Tuning a minibinder against a Bacillus DUF4183 protein

The target is a DUF4183 domain-containing protein from the Bacillus cereus group, or possibly one domain of it. Its binding site is built mostly from strands and loops, mixing aromatic and aliphatic side chains with polar groups.

Target sequence: MIKKWNDCDPKRPLNIIYPSFYRVSNFMYHTIAKEKKYRYTNEDALAEYNSSTILSPHEVSYFNLFVNGVIQPLNTYTINKGELIFLTENFPIIHTPITLQFIIIS

Starting binder, 77 residues: GEILKLEQYRAKDGSQFFKDEDGNSFYIVEEDGKIKLYRIPKSKVEEYLNKDLDISDEIYEYLKQNPDAELAVYDEN

This is the structural model for those sequences.
Amino acid sequence: MIKKWNDCDPKRPLNIIYPSFYRVSNFMYHTIAKEKKYRYTNEDALAEYNSSTILSPHEVSYFNLFVNGVIQPLNTYTINKGELIFLTENFPIIHTPITLQFIIIS
Amino acid sequence: GEILKLEQYRAKDGSQFFKDEDGNSFYIVEEDGKIKLYRIPKSKVEEYLNKDLDISDEIYEYLKQNPDAELAVYDEN
């Protein structure tokens, strides 16, 4: 612990004061892939998993899409409030779990 | 508190950094159902992005030496 204090550069203190505590909220939209389907909405939410709605990109700090537990590049899909659209050449394989994670830091 | 809008960046080893509208840089990890937000100085991020290093190890060592970098922890339960 003391060594960490000695490793600080006292000549260059941080001028920006961040709160030591942010509020972080995590909302998860859950659905499952259906035949030949690129567009998913709140009507596709799996209520048994306590799925959230699909939030607007403008209402969150960041978001991630998982297909079968694998995080997807941002250029492979688009999100609007209540709507997820896959932009890939092929639709997700039927029965594959799909999860959108929405993180709000405030 | 207003919502912190973050722009996502990827380093060569796949590590994700985030930048706010003021240019402050963050590293975000998700462990054991918790989301941890760490502030990383811009100069440190630039160093990591310019080196062919294991960025995860470099960030881990930095955080051990800088316990005040942790800004928030969210517990999903």

The site takes in target residues P19 to F27, H58 to N64, I71 to L74 and Q101 to S106. Every structure and binding outcome here is computed rather than measured. Each design mutates the reference, the best binder so far, and is compared with it. Mutations carry forward only when a design becomes the reference.

1. F26I/A72W is predicted to bind more weakly than the starting binder. Binder A72 sits in a loop against target Y22, while F26, in the third strand, has no lasting target contact. The mutant cannot be placed reliably, so its contacts offer no explanation.

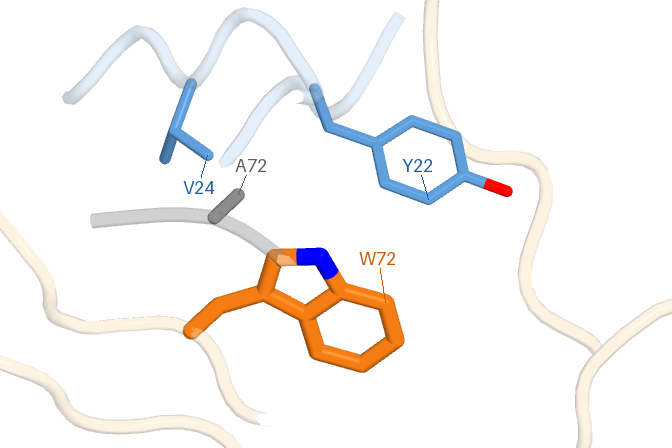
A72W overlaid on the earlier pose near target Y22 and V24, with the old side chain gray, the new one orange and target residues blue. In every panel, a dashed line is a polar contact in that particular model; the text goes by what most predictions agree on, which may be fewer bonds.

2. Q65E/A72P probably diminishes predicted binding. It adds a charge to the binder's second helix, at a position with no regular target contact, and puts proline where alanine meets target Y22. Again the pose is too uncertain to show a cause.

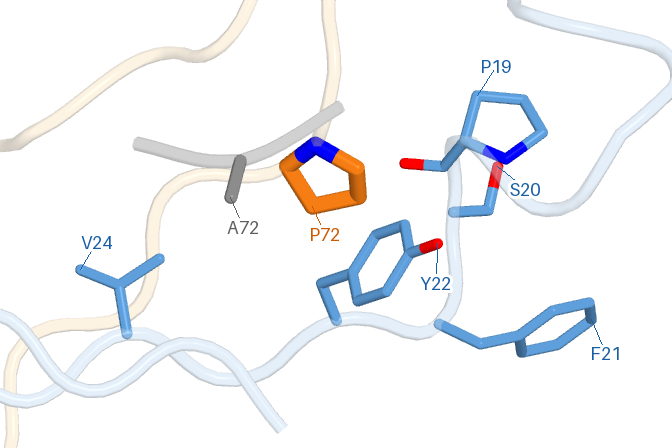
A72P beside target S20, F21 and Y22.

3. Q16V leaves predicted binding about the same, and the starting binder remains the reference. The second-strand glutamine only grazes target I71, and valine finds no stable partner. Although the pose shifts, there seems to be little contact to lose.

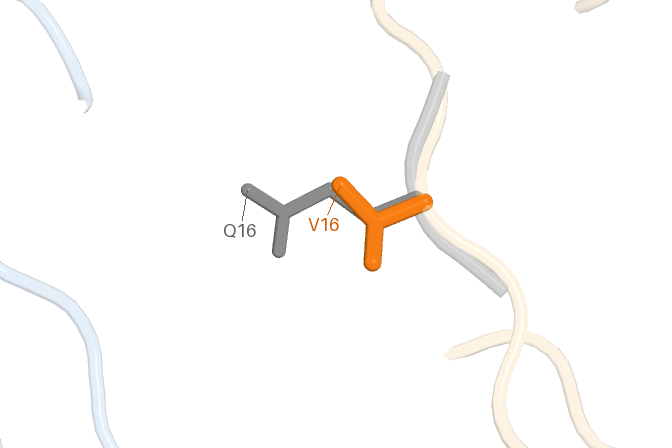
Q16V with the old binder overlaid on the new pose and no target residue near enough to draw.

4. L37I/A72P is predicted to bind far more tightly and becomes the reference. In the fourth strand, binder L37 touches target Y22 and I105, whereas I37 keeps only I105. The pose shifts, and binder P72 rests on target F21 and forms a backbone hydrogen bond with Y22. Proline may hold the loop in a shape suited to that pairing, but design 2 shows that it does not guarantee a gain.

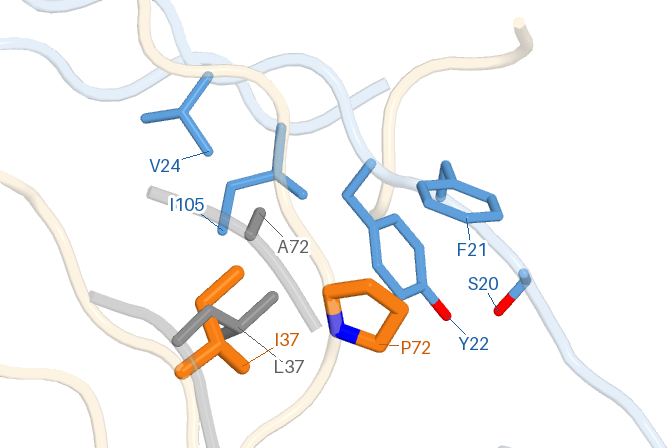
A72P and L37I with target F21, Y22 and I105.

5. I3L/S25Y is predicted to boost binding, and both mutations carry forward. Binder position 3, in the N-terminal loop, trades target I104 for E59, V60 and S61. Elsewhere, binder L4 gains target Y22 and binder R10 gains target L74. Position 25 has no lasting target contact either way, so a better-seated loop is a plausible, though unisolated, cause.

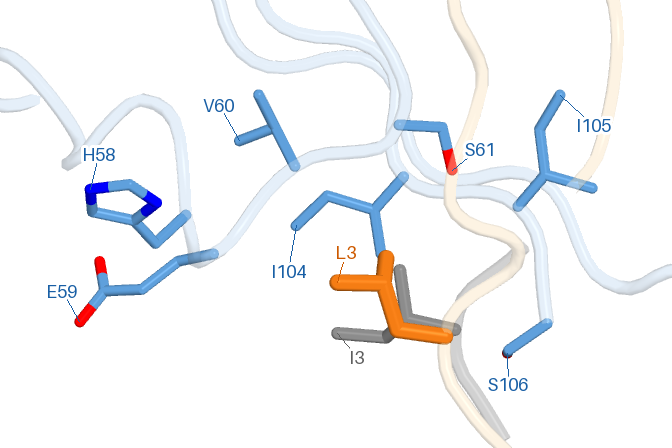
I3L among target E59, V60, S61 and I104.

6. With L3K/E30L, the modelled interface deteriorates sharply. Lysine keeps target E59 but exchanges V60 and S61 for I104, and binder Q8 loses its hydrogen bond to the backbone of target F63. Binder position 30 merely brushes target Q101 in both designs. A flexible, charged side chain may fit position 3 less snugly than leucine, despite the nearby acid.

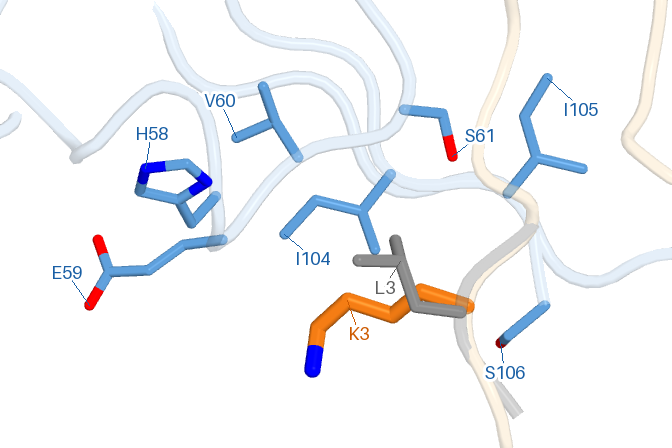
L3K near target E59, V60, S61 and I104.

7. Q16L/R39Y is predicted to bind worse. In the current reference, binder Q16 hydrogen-bonds to target N64, which a leucine side chain cannot do. Binder R10 also loses its hydrogen bonds to target N64 and Q72. In the fourth strand, binder R39 skims target Y18, while Y39 reaches target W5, apparently too little compensation.

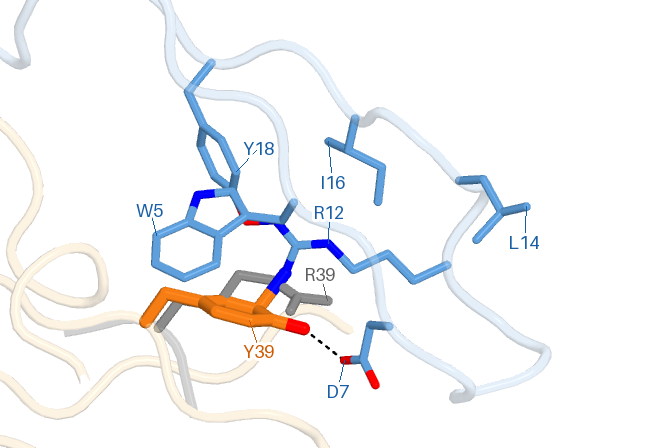
R39Y with target W5 and Y18.

8. L3I/L63I is predicted to destabilize the complex. Binder I3 holds target E59 and V60 but swaps S61 for I104, and binder Q8 switches its hydrogen bond from target F63 to N64. Helix position 63 of the binder makes no steady target contact before or after. This suggests that side-chain branching matters at position 3, though L63I may contribute.

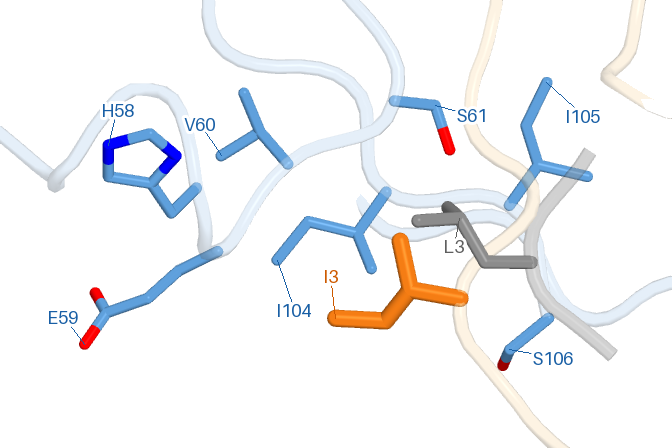
L3I beside target E59, V60, S61 and I104.

9. L6P is predicted to bind much more weakly. Both residues lie against target S61, but with proline, binder K5 gains hydrogen bonds to the target backbone at P57 and V60 while binder Q8 loses target F63 and L74. Proline restricts the backbone and lacks an amide hydrogen, so it may distort the loop leading into the first strand.

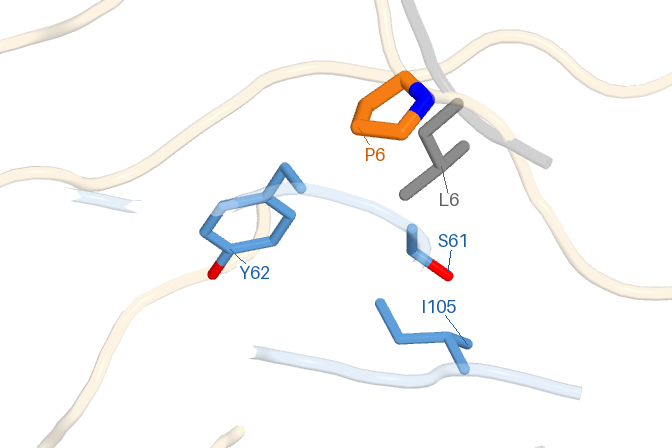
L6P with target S61, Y62 and I105.

10. L4D is predicted to diminish binding. Binder L4 nestles against target Y22 and I105, and its backbone hydrogen-bonds to S61 and I105. Aspartate only grazes S61, and binder L3 takes over those bonds while giving up its own packing. The hydrophobic patch probably disfavors a charge.

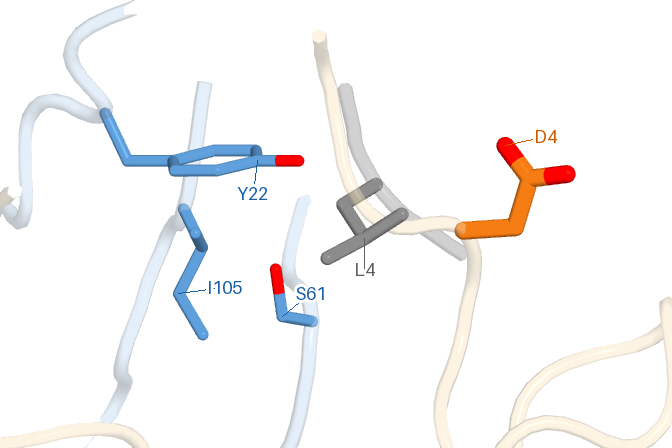
L4D near target Y22, S61 and I105.

11. F26I on its own is predicted to bind far worse. Neither side chain consistently touches the target, yet binder L4 loses target Y22, and binder Q8 and R10 lose hydrogen bonds to the target backbone. The effect looks indirect: the phenylalanine ring may support the fold that positions these residues.

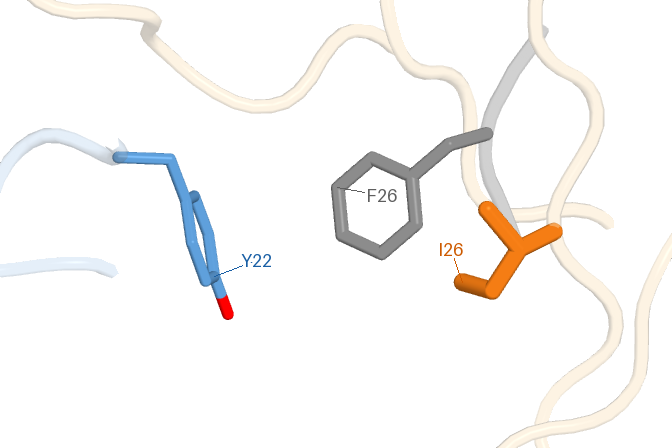
F26I and target Y22.

12. L4T/Q16L is predicted to destabilize the complex greatly. Threonine retains none of binder L4's contacts, and binder L16 leans on target Y62 in place of glutamine's hydrogen bond to N64. The pose shifts and binder L3 loses its packing too. Both the smaller, more polar loop residue and the missing amide could be responsible.

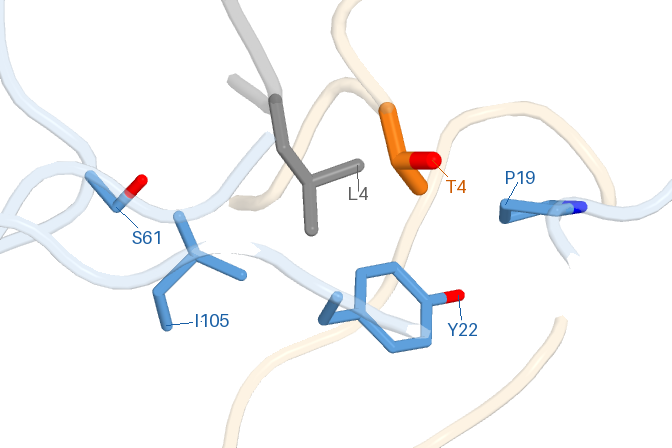
L4T with target Y22, S61 and I105.

13. I28F/I35V makes the modelled interface deteriorate severely. Binder F28 keeps isoleucine's contact with target Y62 and adds I105, while the shorter V35 keeps target V24 but loses I103. Binder Q8 and R10 also lose hydrogen bonds. Redistributing bulk across these two strands may spoil their fit, though neither mutation is tested alone.

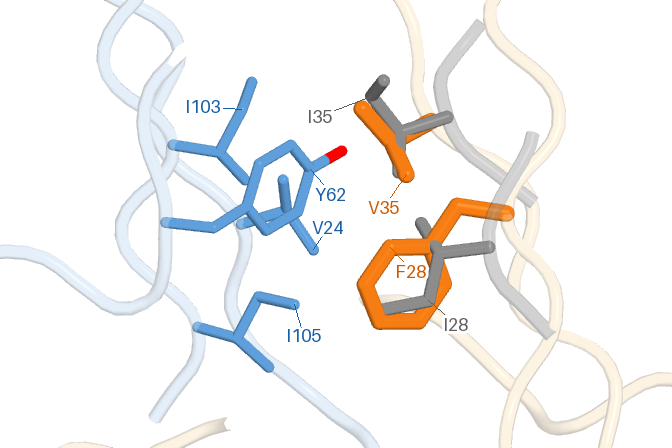
I35V and I28F with target V24, Y62, I103 and I105.

14. L71Y is predicted to stabilize the complex and gives the new reference. Both leucine and tyrosine at this loop position contact target Y22, but now binder F26 joins in, and binder Y74 gains target R23. The added ring may help gather an aromatic cluster around the target tyrosine.

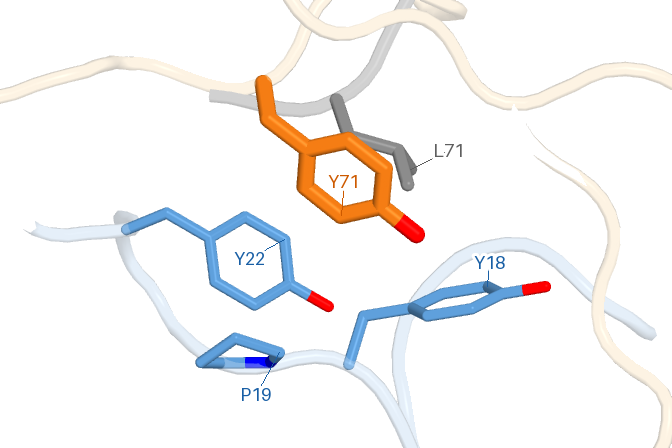
L71Y beside target Y18, P19 and Y22.

15. R39E/V73I is predicted to bind more weakly. Binder position 39 has no stable target partner with either charge, and position 73, in the fifth strand, keeps touching target V24. However, binder Y74 loses its backbone pairing with V24, and binder F26 leaves target Y22. The larger isoleucine may disturb the strand pairing, although the charge reversal could also matter.

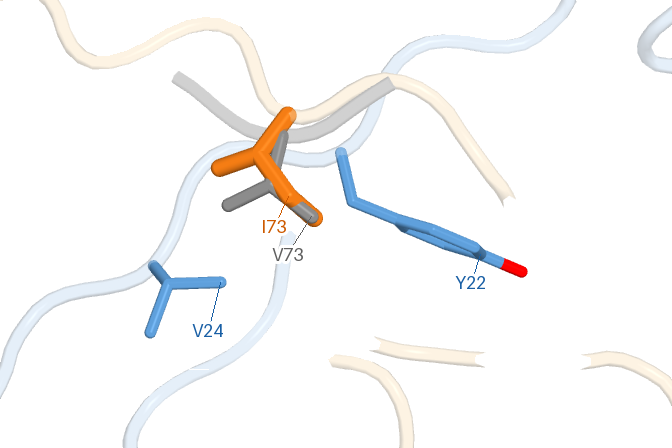
V73I near target Y22 and V24, with the old binder overlaid on the new pose.

16. E2Q/L4T is predicted to diminish binding steeply. Binder position 2 only skims target I105 and S106 in either form, while T4 loses leucine's packing and backbone bonds and just brushes target S61. Together with design 12, this points to L4T as the likelier cause.

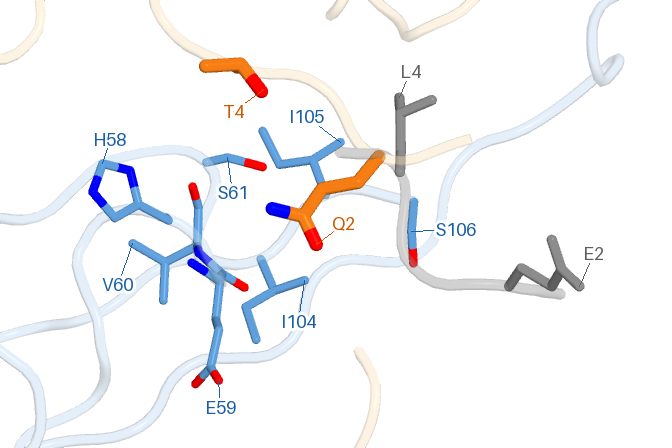
L4T and E2Q near target S61, I105 and S106, with the old binder overlaid on the new pose.

17. L4I/P72S is predicted to bind much worse. Binder I4 preserves the backbone bonds and the packing against target I105 but misses Y22. Serine loses proline's hold on target F21 and the Y22 backbone, and binder F26 also leaves Y22. Both mutations remove contacts with that tyrosine, so either could account for the result.

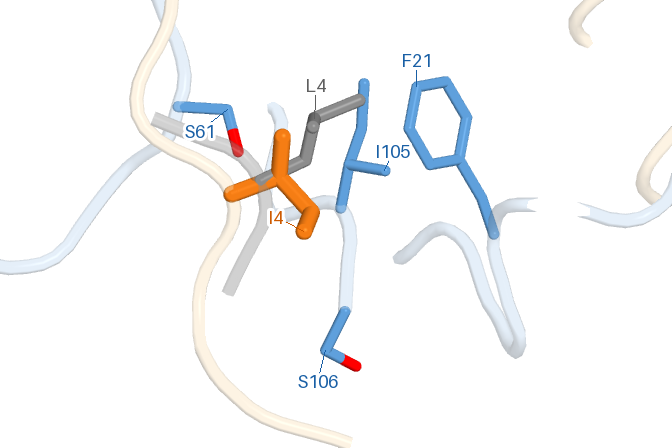
L4I near target S61 and I105, with the old binder overlaid on the new pose.

The best binder overall is design 14, which carries I3L/S25Y/L37I/L71Y/A72P. It is predicted to bind far more tightly than the starting binder, and its interface is modelled with confidence.

Final sequence: GELLKLEQYRAKDGSQFFKDEDGNYFYIVEEDGKIKIYRIPKSKVEEYLNKDLDISDEIYEYLKQNPDAEYPVYDEN

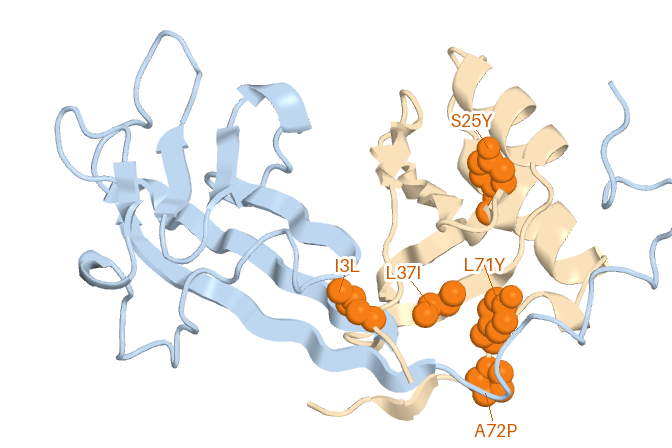
The final complex, with the target pale blue, the binder pale orange and the mutated side chains as orange spheres.

The predictions favor a binder that surrounds target Y22 and I105 with hydrophobic side chains: binder L4 and I37 touch both, while aromatic F26 and Y71 meet Y22. Binder F18 and I28 cover target Y62, I35 spans target V24 and I103, and L3 lies along target E59 to S61.

They also favor backbone pairing at both ends of the binder, from L4 to target I105, and from P72, Y74 and E76 to target Y22 and V24. Binder Q8, R10 and Q16 supply polar side chains that hydrogen-bond to target N64 and the backbone of F63 and Q72.

The clearest things to avoid, by these predictions, are small polar or charged residues at binder position 4, proline at 6 and isoleucine at 26. Paired mutations also suggest caution about replacing L3 or P72, removing Q16's hydrogen bond, or resizing I28, I35 and V73.